Mutations in a minibinder designed against dTDP-4-dehydrorhamnose 3,5-epimerase

The target was a bacterial dTDP-4-dehydrorhamnose 3,5-epimerase.

Target sequence: MKYTETPIEGAVIIELEKHEDARGFFARGFCKKEFEEHGLEHEIVQCNFSKSVKKGTLRGMHYQSPPHAEVKMVRCLNGAIYDVIVDIRKDSPTYKQWFGVKLTDKDYKMLYIPKGLAHGFQTLEENSVIFYMVTENYNQQSERGVRWNDPAFDIDWPLSVTEISEKDQAFTDYYE

Starting binder sequence: QRFARLRRLPKFSDEELDDLIDNLEDILEIFRNNDGGSSRTIERLEALLERLEDEQARRRAAQ

Co-folded model of the target and the binder:
């Protein structure tokens, strides 16, 4: 797989090495050995699917607090999303910065999201599906959020929001 | 406080710089073609793309 550092400290874009023929392609989607060689966490404990019916659906911004902080690895399997991370690690050289990337069912790019980042996305197509892997089990008590439109981060979103949960709209202003 | 600052630009390989430019071009196309793309947001993204392209041109001229 091809590993490209992003402007956010420790966040990595992972691309397929495609082996193509007349039938389509074969590519490795995850490799523990390669992750170890790149210093990436690889102890995957859950994998999840998320389907959003409407174009412009926004989900986020989510993280789990210590001791249940998670690494998240996100790929789009159908449609397309604008995938966004926010650095809320107070000691980070990229603290309070955000980064966005387009993930599609044409490229199968994966965003590797280290612990301590908040994650969200907006769908660019109807019936978009993401598949993501995490290094921590869901823990309700450690669930935290940052609001998608929090002025502390000033995230730019490409669409008007067409669908968003009450929970995701209700996160209070970020407090340092 | 905003879209990621390019302080790490000197650390990126030539290939990583090319990939960041491609990503930013994709982002810019998304914002231009959708209703969330204010003129200010588009201008900010265009300025960022120009800075990356200038650095790419500088590296190619040094080869």
């Amino acid at each position: 797989m091809k590993y490209t550092e992003t402007p956010i400290e420790g966040a990595v874009i992972i691309e397929l090495e495609k082996h193509e023929d007349a039938r389509g392609f074969f590519a490795r989607g995850f490799c523990k050995k390669e992750f170890e060689e790149h210093g990436l966490e690889h102890e995957i404990v859950q994998c999840n699917f998320s389907k959003s019916v409407k174009k412009g659906t926004l989900r986020g911004m989510h993280y789990q607090s210590p001791p249940h902080a998670e690494v998240k690895m996100v790929r789009c399997l159908n449609g397309a999303i604008y995938d966004v991370i926010v650095d809320i690690r107070k000691d980070s050289p990229t603290y309070k910065q955000w980064f966005g990337v387009k993930l599609t069912d044409k490229d199968y790019k994966m965003l590797y999201i280290p612990k301590g980042l908040a994650h969200g996305f907006q769908t660019l197509e109807e019936n978009s599906v993401i598949f993501y892997m995490v290094t921590e089990n869901y823990n309700q008590q450690s669930e935290r959020g940052v609001r998608w439109n929090d002025p502390a981060f000033d995230i730019d979103w490409p669409l008007s929001v067409t669908e968003i949960s009450e929970k995701d709209q209700a996160f209070t202003d970020y407090y340092e | 406080q905003r879209f990621a600052r390019l302080r790490r630009l000197p650390k990126f390989s030539d290939e990583e710089l090319d990939d960041l430019i491609d990503n930013l071009e994709d982002i810019l196309e998304i914002f231009r073609n959708n209703d969330g793309g204010s003129s200010r947001t588009i201008e900010r993204l265009e300025a960022l793309l120009e800075r990356l392209e200038d650095e790419q041109a500088r590296r190619r001229a040094a080869q």

All structures and changes in binding described here were predicted by computation, and none was measured.

The first trial mutated asparagine 23 to tyrosine in the binder's first helix, where Asn23 had hydrogen-bonded to the backbone of target Gly100. The variant ranked far lower than the starting design, which remained the current lead. No reliable binding pose emerged, perhaps because the aromatic ring was too bulky so close to the target strand.

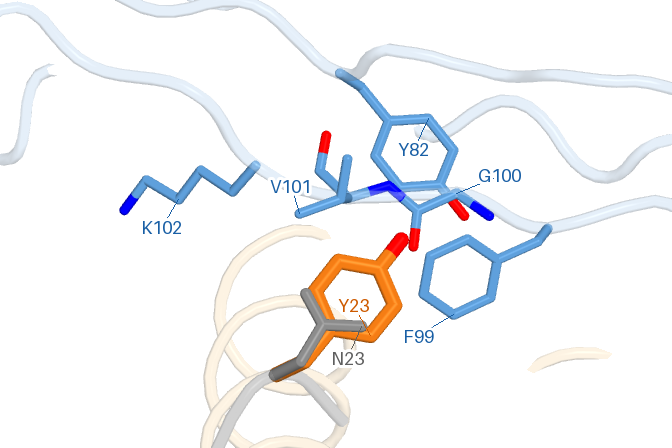
Asparagine 23 to tyrosine, overlaid on the starting pose near target Gly100 and Val101, with the old side chain gray, the new one orange and target residues blue. Throughout, dashed lines are the polar contacts of just the one model drawn; the description keeps to bonds found in a majority of the models.

Trial 2 combined phenylalanine 12 to tyrosine, asparagine 34 to glycine, glycine 36 to alanine and glutamate 50 to alanine. In the binder's loops, Phe12 had packed against target Glu5 and Thr6, Asn34 had touched target Leu159, and Gly36 had shared a backbone hydrogen bond with target Pro158. Glu50, in the second helix, had no lasting contact. This design ranked higher and became the current lead, carrying all four mutations forward. Tyr12 hydrogen-bonded to the backbone of target Glu5, and Ala36 kept its bond while adding packing against target Leu159. Gly34 only grazed the target, and Ala50 stayed clear. The added contacts may have helped, but no mutation could be credited individually.

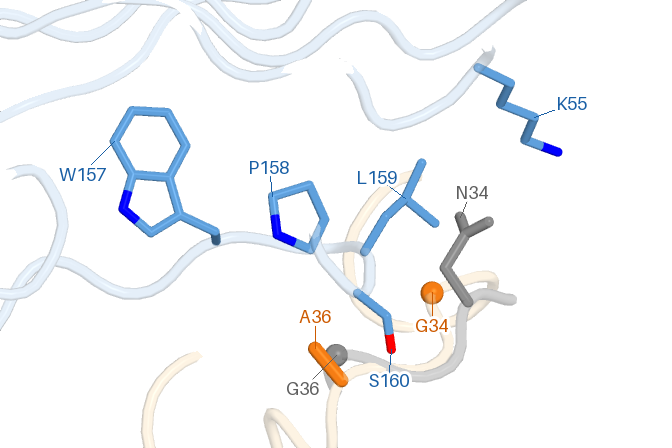
Glycine 36 to alanine and asparagine 34 to glycine, beside target Pro158 and Leu159.

Trial 3 changed alanine 4 to phenylalanine, aspartate 19 to glycine, asparagine 23 to leucine and isoleucine 30 to glutamate. Ala4, in the N-terminal loop, had packed against target Pro7, Ile8 and Phe99 and bonded to the Trp98 backbone. Along the first helix, Asp19 had formed a salt bridge with target Lys2, Asn23 had contacted target Ile13 and Lys109, and Ile30 had rested on target Lys102, Leu124 and Pro158. The combination ranked far below the current lead. Phe4 lost target Ile8, Gly19 lost its salt bridge, and Leu23 packed without a hydrogen bond. Glu30 paired with target Lys102 but left Pro158. Any of these losses could have contributed.

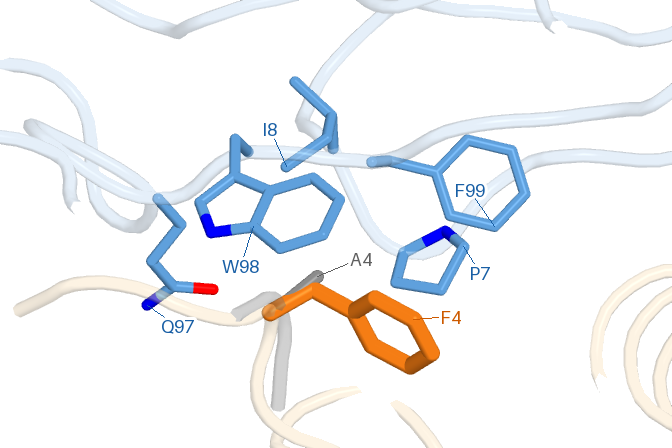
Alanine 4 to phenylalanine, near target Pro7, Ile8, Trp98 and Phe99.

In trial 4, aspartate 35 was mutated to glutamate. This loop residue had hydrogen-bonded to target Pro158 and Ser160 and packed against Leu159. The ranking fell. Glu35 made only glancing contact, and binder Ala36 lost its backbone bond as well. Despite the unchanged charge, the longer side chain apparently loosened the loop without providing replacement bonds.

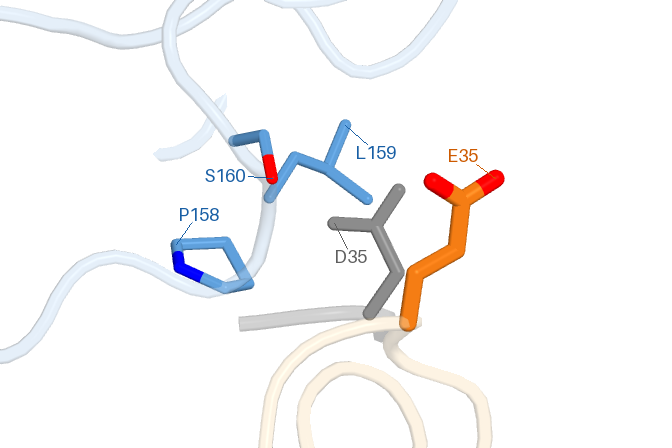
Aspartate 35 to glutamate, beside target Pro158, Leu159 and Ser160.

Trial 5 mutated serine 38 to asparagine in the same loop, where Ser38 had only brushed target Trp157 and Pro158. The variant ranked about level with the current lead and was not kept. Asn38 hydrogen-bonded to the backbone of target Trp157, a gain that may have been offset by the cost of displacing water.

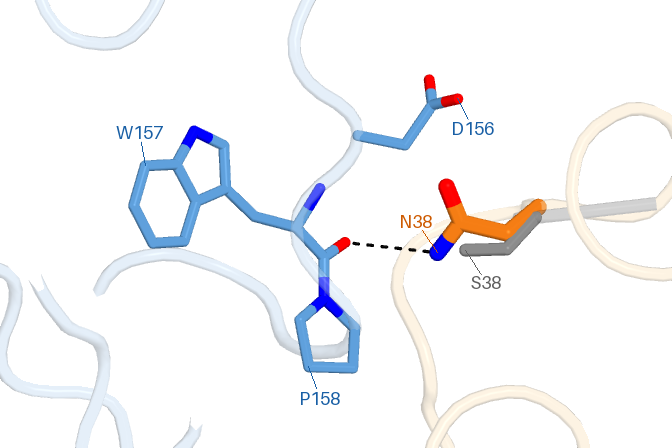
Serine 38 to asparagine, near target Asp156, Trp157 and Pro158.

Alanine 36 to leucine followed in trial 6. Ala36 had bonded to the backbone of target Pro158 and touched Leu159. The ranking was essentially unchanged, and alanine stayed. Leu36 packed against target Pro158, Leu159 and Ser160 but gave up the backbone bond, suggesting a roughly even trade.

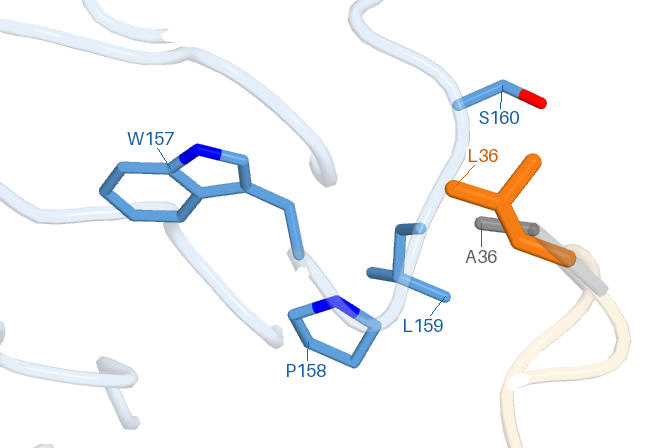
Alanine 36 to leucine, alongside target Pro158, Leu159 and Ser160.

Trial 7 introduced arginine 7 to asparagine, isoleucine 30 to valine, phenylalanine 31 to methionine and aspartate 35 to leucine. Arg7, in the N-terminal loop, had paired with target Glu9 and touched Pro93 and Thr94. Phe31, in the first helix, had packed against target Tyr82, Asp156, Trp157 and Pro158, beside the contacts of binder Ile30 and Asp35. This variant ranked far lower, and its pose could not be predicted with confidence. Removing charges while altering two central hydrophobic residues probably disturbed too much at once.

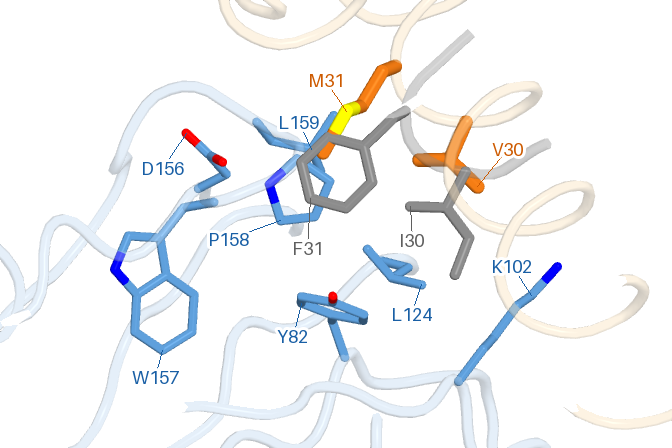
Isoleucine 30 to valine and phenylalanine 31 to methionine, near target Tyr82, Leu124 and Pro158.

Trial 8 comprised phenylalanine 3 to leucine, leucine 24 to methionine, phenylalanine 31 to lysine and aspartate 35 to phenylalanine. Phe3, in the N-terminal loop, had packed against target Trp98 and Phe99, and the helical Leu24 against that same Phe99. Phe31 and Asp35 had both contacted the target loop around Pro158. Again the design ranked far lower, with no dependable pose. Placing a charged lysine on a largely nonpolar patch was one plausible cause, though it was not tested alone.

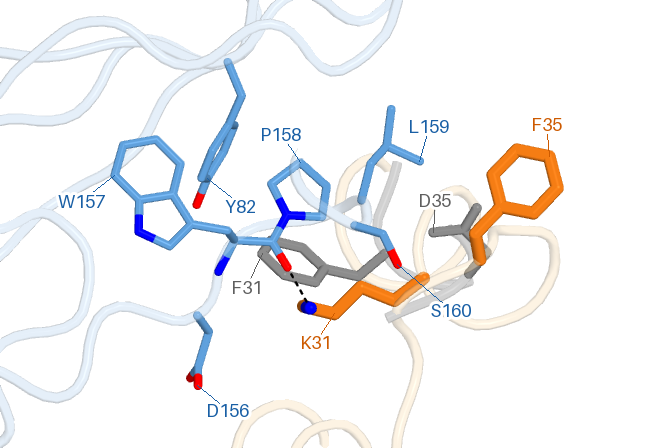
Phenylalanine 31 to lysine and aspartate 35 to phenylalanine, near target Tyr82, Pro158 and Ser160.

Trial 9 tested phenylalanine 31 to alanine alone, removing the ring that had spanned target Tyr82, Asp156, Trp157 and Pro158. It ranked lower than the current lead. Of these partners, Ala31 reached only Pro158, and binder Arg2 and Ala4 lost their backbone bonds to target Trp98. The ring therefore seemed both to fill its own site and to help seat the whole binder.

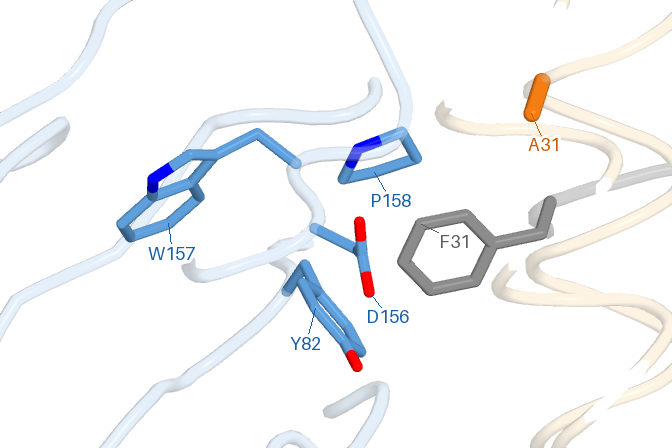
Phenylalanine 31 to alanine, with target Tyr82, Asp156, Trp157 and Pro158.

In trial 10, aspartate 35 to arginine replaced the residue that had bonded to target Pro158 and Ser160. The two designs ranked about equally, and aspartate was retained. Arg35 scarcely touched the target, but binder Gly37 and Ser38 formed new hydrogen bonds with target Trp157 and Asp156, respectively. These may have supplied the compensation missing with glutamate.

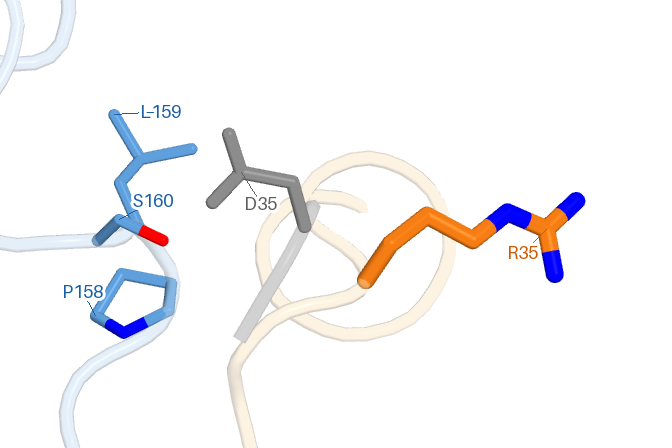
Aspartate 35 to arginine, beside target Pro158, Leu159 and Ser160.

Trial 11 joined phenylalanine 3 to methionine, tyrosine 12 to alanine, glutamate 16 to aspartate and leucine 24 to valine. Phe3 had touched target Trp98 and Phe99, Tyr12 target Glu5, Glu16 target Thr4, and Leu24 target Phe99. The result ranked lower. Met3 kept only target Trp98, Asp16 made marginal contact, and Ala12 and Val24 made none that persisted. Together, the smaller side chains probably left the interface underpacked, particularly at target Phe99.

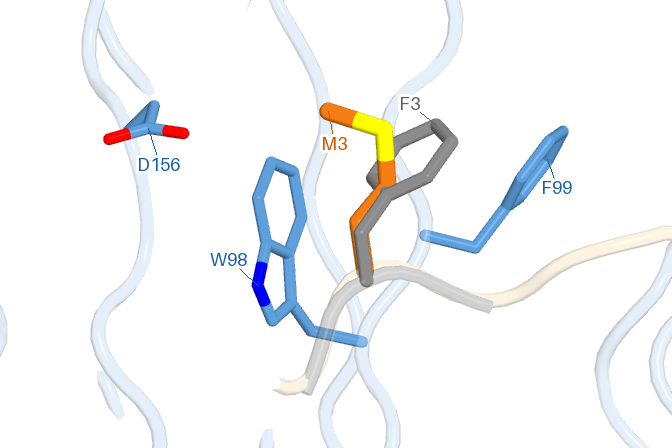
Phenylalanine 3 to methionine, near target Trp98 and Phe99.

Trial 12 mutated glutamate 16 to valine in the first helix, where Glu16 had packed against target Thr4. The variant ranked higher and took over as the current lead. Val16 kept that contact, and binder Asp19 gained a hydrogen bond to the same threonine, although binder Tyr12 lost its bond to target Glu5. A nonpolar side chain likely suited the threonine's methyl group and removed a negative charge near that target glutamate.

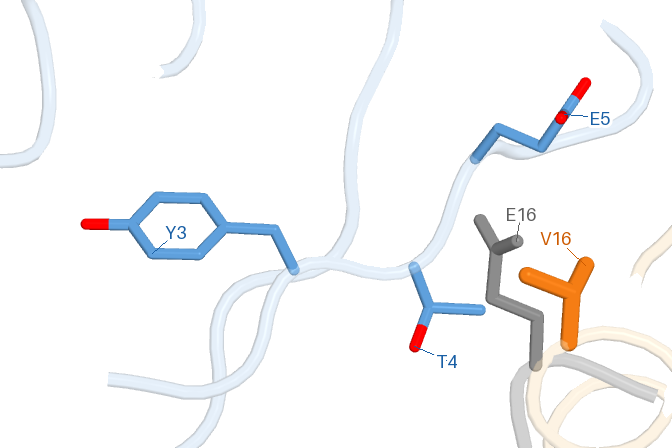
Glutamate 16 to valine, beside target Tyr3, Thr4 and Glu5.

Isoleucine 30 to tyrosine was examined in trial 13. Ile30 had sat against target Lys102, Leu124 and Pro158. This design ranked far beneath the current lead. Tyr30 lost target Pro158, as Glu30 had, and binder Ala4 lost its packing against target Ile8 and Phe99. The site appeared to depend on isoleucine's size and shape, with the ring possibly shifting the binder.

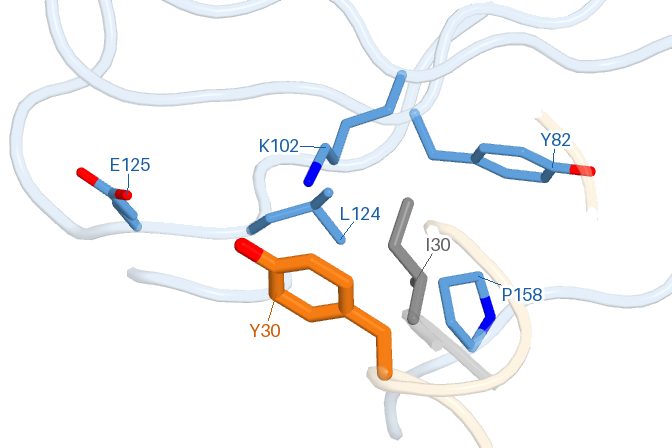
Isoleucine 30 to tyrosine, near target Lys102, Leu124 and Pro158.

Trial 14 changed arginine 2 to glycine in the N-terminal loop. Arg2 had formed a salt bridge with target Asp154 and a backbone hydrogen bond with target Trp98. The mutation raised the ranking and was carried into the current lead. Gly2 lost the salt bridge but bonded to the backbones of both target Trp98 and Phe153, while binder Asn23 regained its bond to target Gly100. Glycine's small size and flexibility probably let the main chain fit more closely.

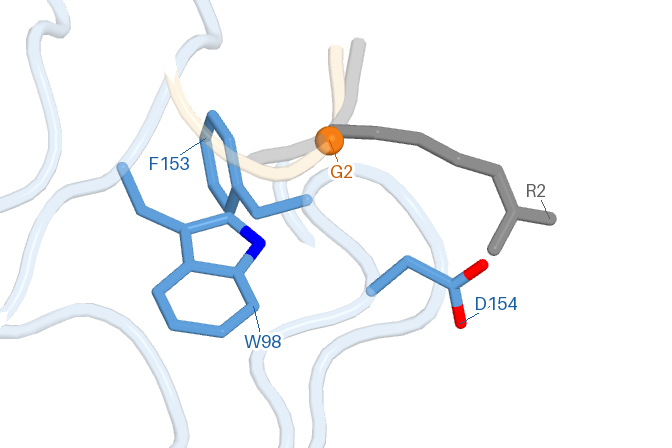
Arginine 2 to glycine, with target Trp98, Phe153 and Asp154.

In trial 15, glutamine 1 was mutated to tryptophan. Gln1 had hydrogen-bonded to the backbone of target Pro151 and touched Ala152. The variant ranked lower. Trp1 merely skimmed target Lys96, Ala152 and Phe153, so it apparently surrendered a hydrogen bond without finding a pocket for its ring.

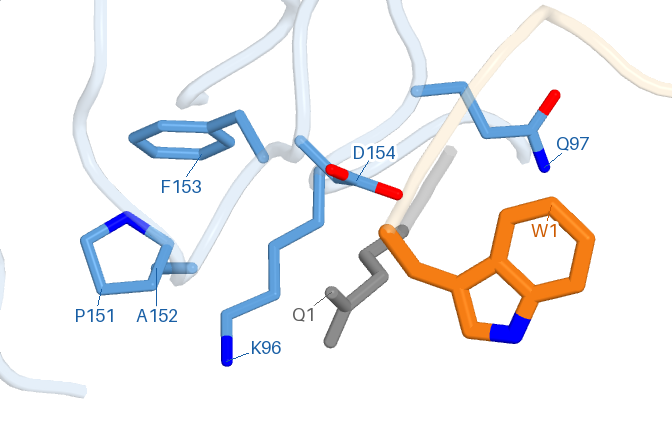
Glutamine 1 to tryptophan, near target Lys96, Pro151, Ala152 and Phe153.

Trial 16 combined phenylalanine 3 to tryptophan, arginine 8 to lysine, aspartate 19 to phenylalanine and glycine 34 to serine. Phe3 had packed against target Trp98 and Phe99, and Arg8 had paired with target Glu5. Asp19 had bonded to target Lys2 and Thr4, despite lying near the like-charged target Glu15, and Gly34 had made little contact. The set ranked lower and was dropped. Trp3 and Lys8 kept their partners, and Ser34 bonded to the backbone of target Pro158. Phe19 exchanged its polar bonds for packing against target Thr4, Ile13 and Phe99, while binder Phe31 lost target Tyr82. These losses may have outweighed the gains, but the mutations were not separated.

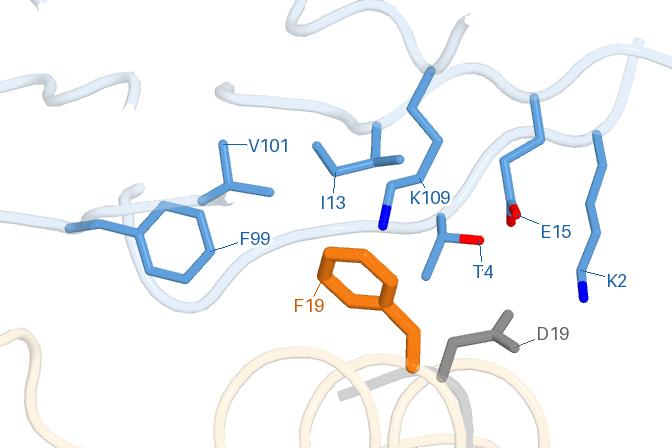
Aspartate 19 to phenylalanine, near target Lys2, Thr4, Ile13 and Phe99.

The best design was the one from trial 14, which ranked far higher than the start and had a confidently predicted interface. It carried Gly2, Tyr12, Val16, Gly34, Ala36 and Ala50.

Final binder sequence: QGFARLRRLPKYSDEVLDDLIDNLEDILEIFRNGDAGSSRTIERLEALLARLEDEQARRRAAQ

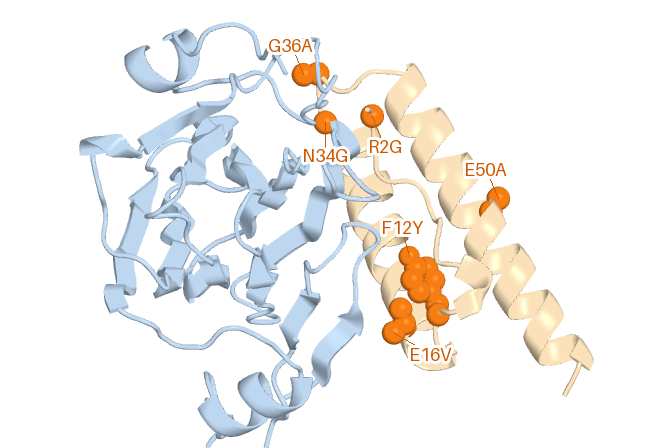
The final complex, with the target pale blue, the binder pale orange and side chains differing from the start as orange spheres.

Overall, the predictions favored a binder whose first helix placed Ile30 against target Lys102, Leu124 and Pro158, and the ring of Phe31 against target Tyr82 and Trp157. Along that helix, they favored a small nonpolar residue at binder position 16 against target Thr4, and a compact polar Asn23 by target Gly100. The N-terminal loop did best with Gln1 and Gly2 bonding to the target backbone, while the loop following the first helix tolerated some changes that preserved or replaced its hydrogen bonds to target residues 156 to 160. Support for binder Phe3 on target Trp98 and Phe99, and for binder Asp19 opposite target Lys2, came only from combined mutations. The changes to avoid, by these predictions, were bulky aromatics at binder positions 1, 23 and 30, removal of the ring at 31, and glutamate at 35.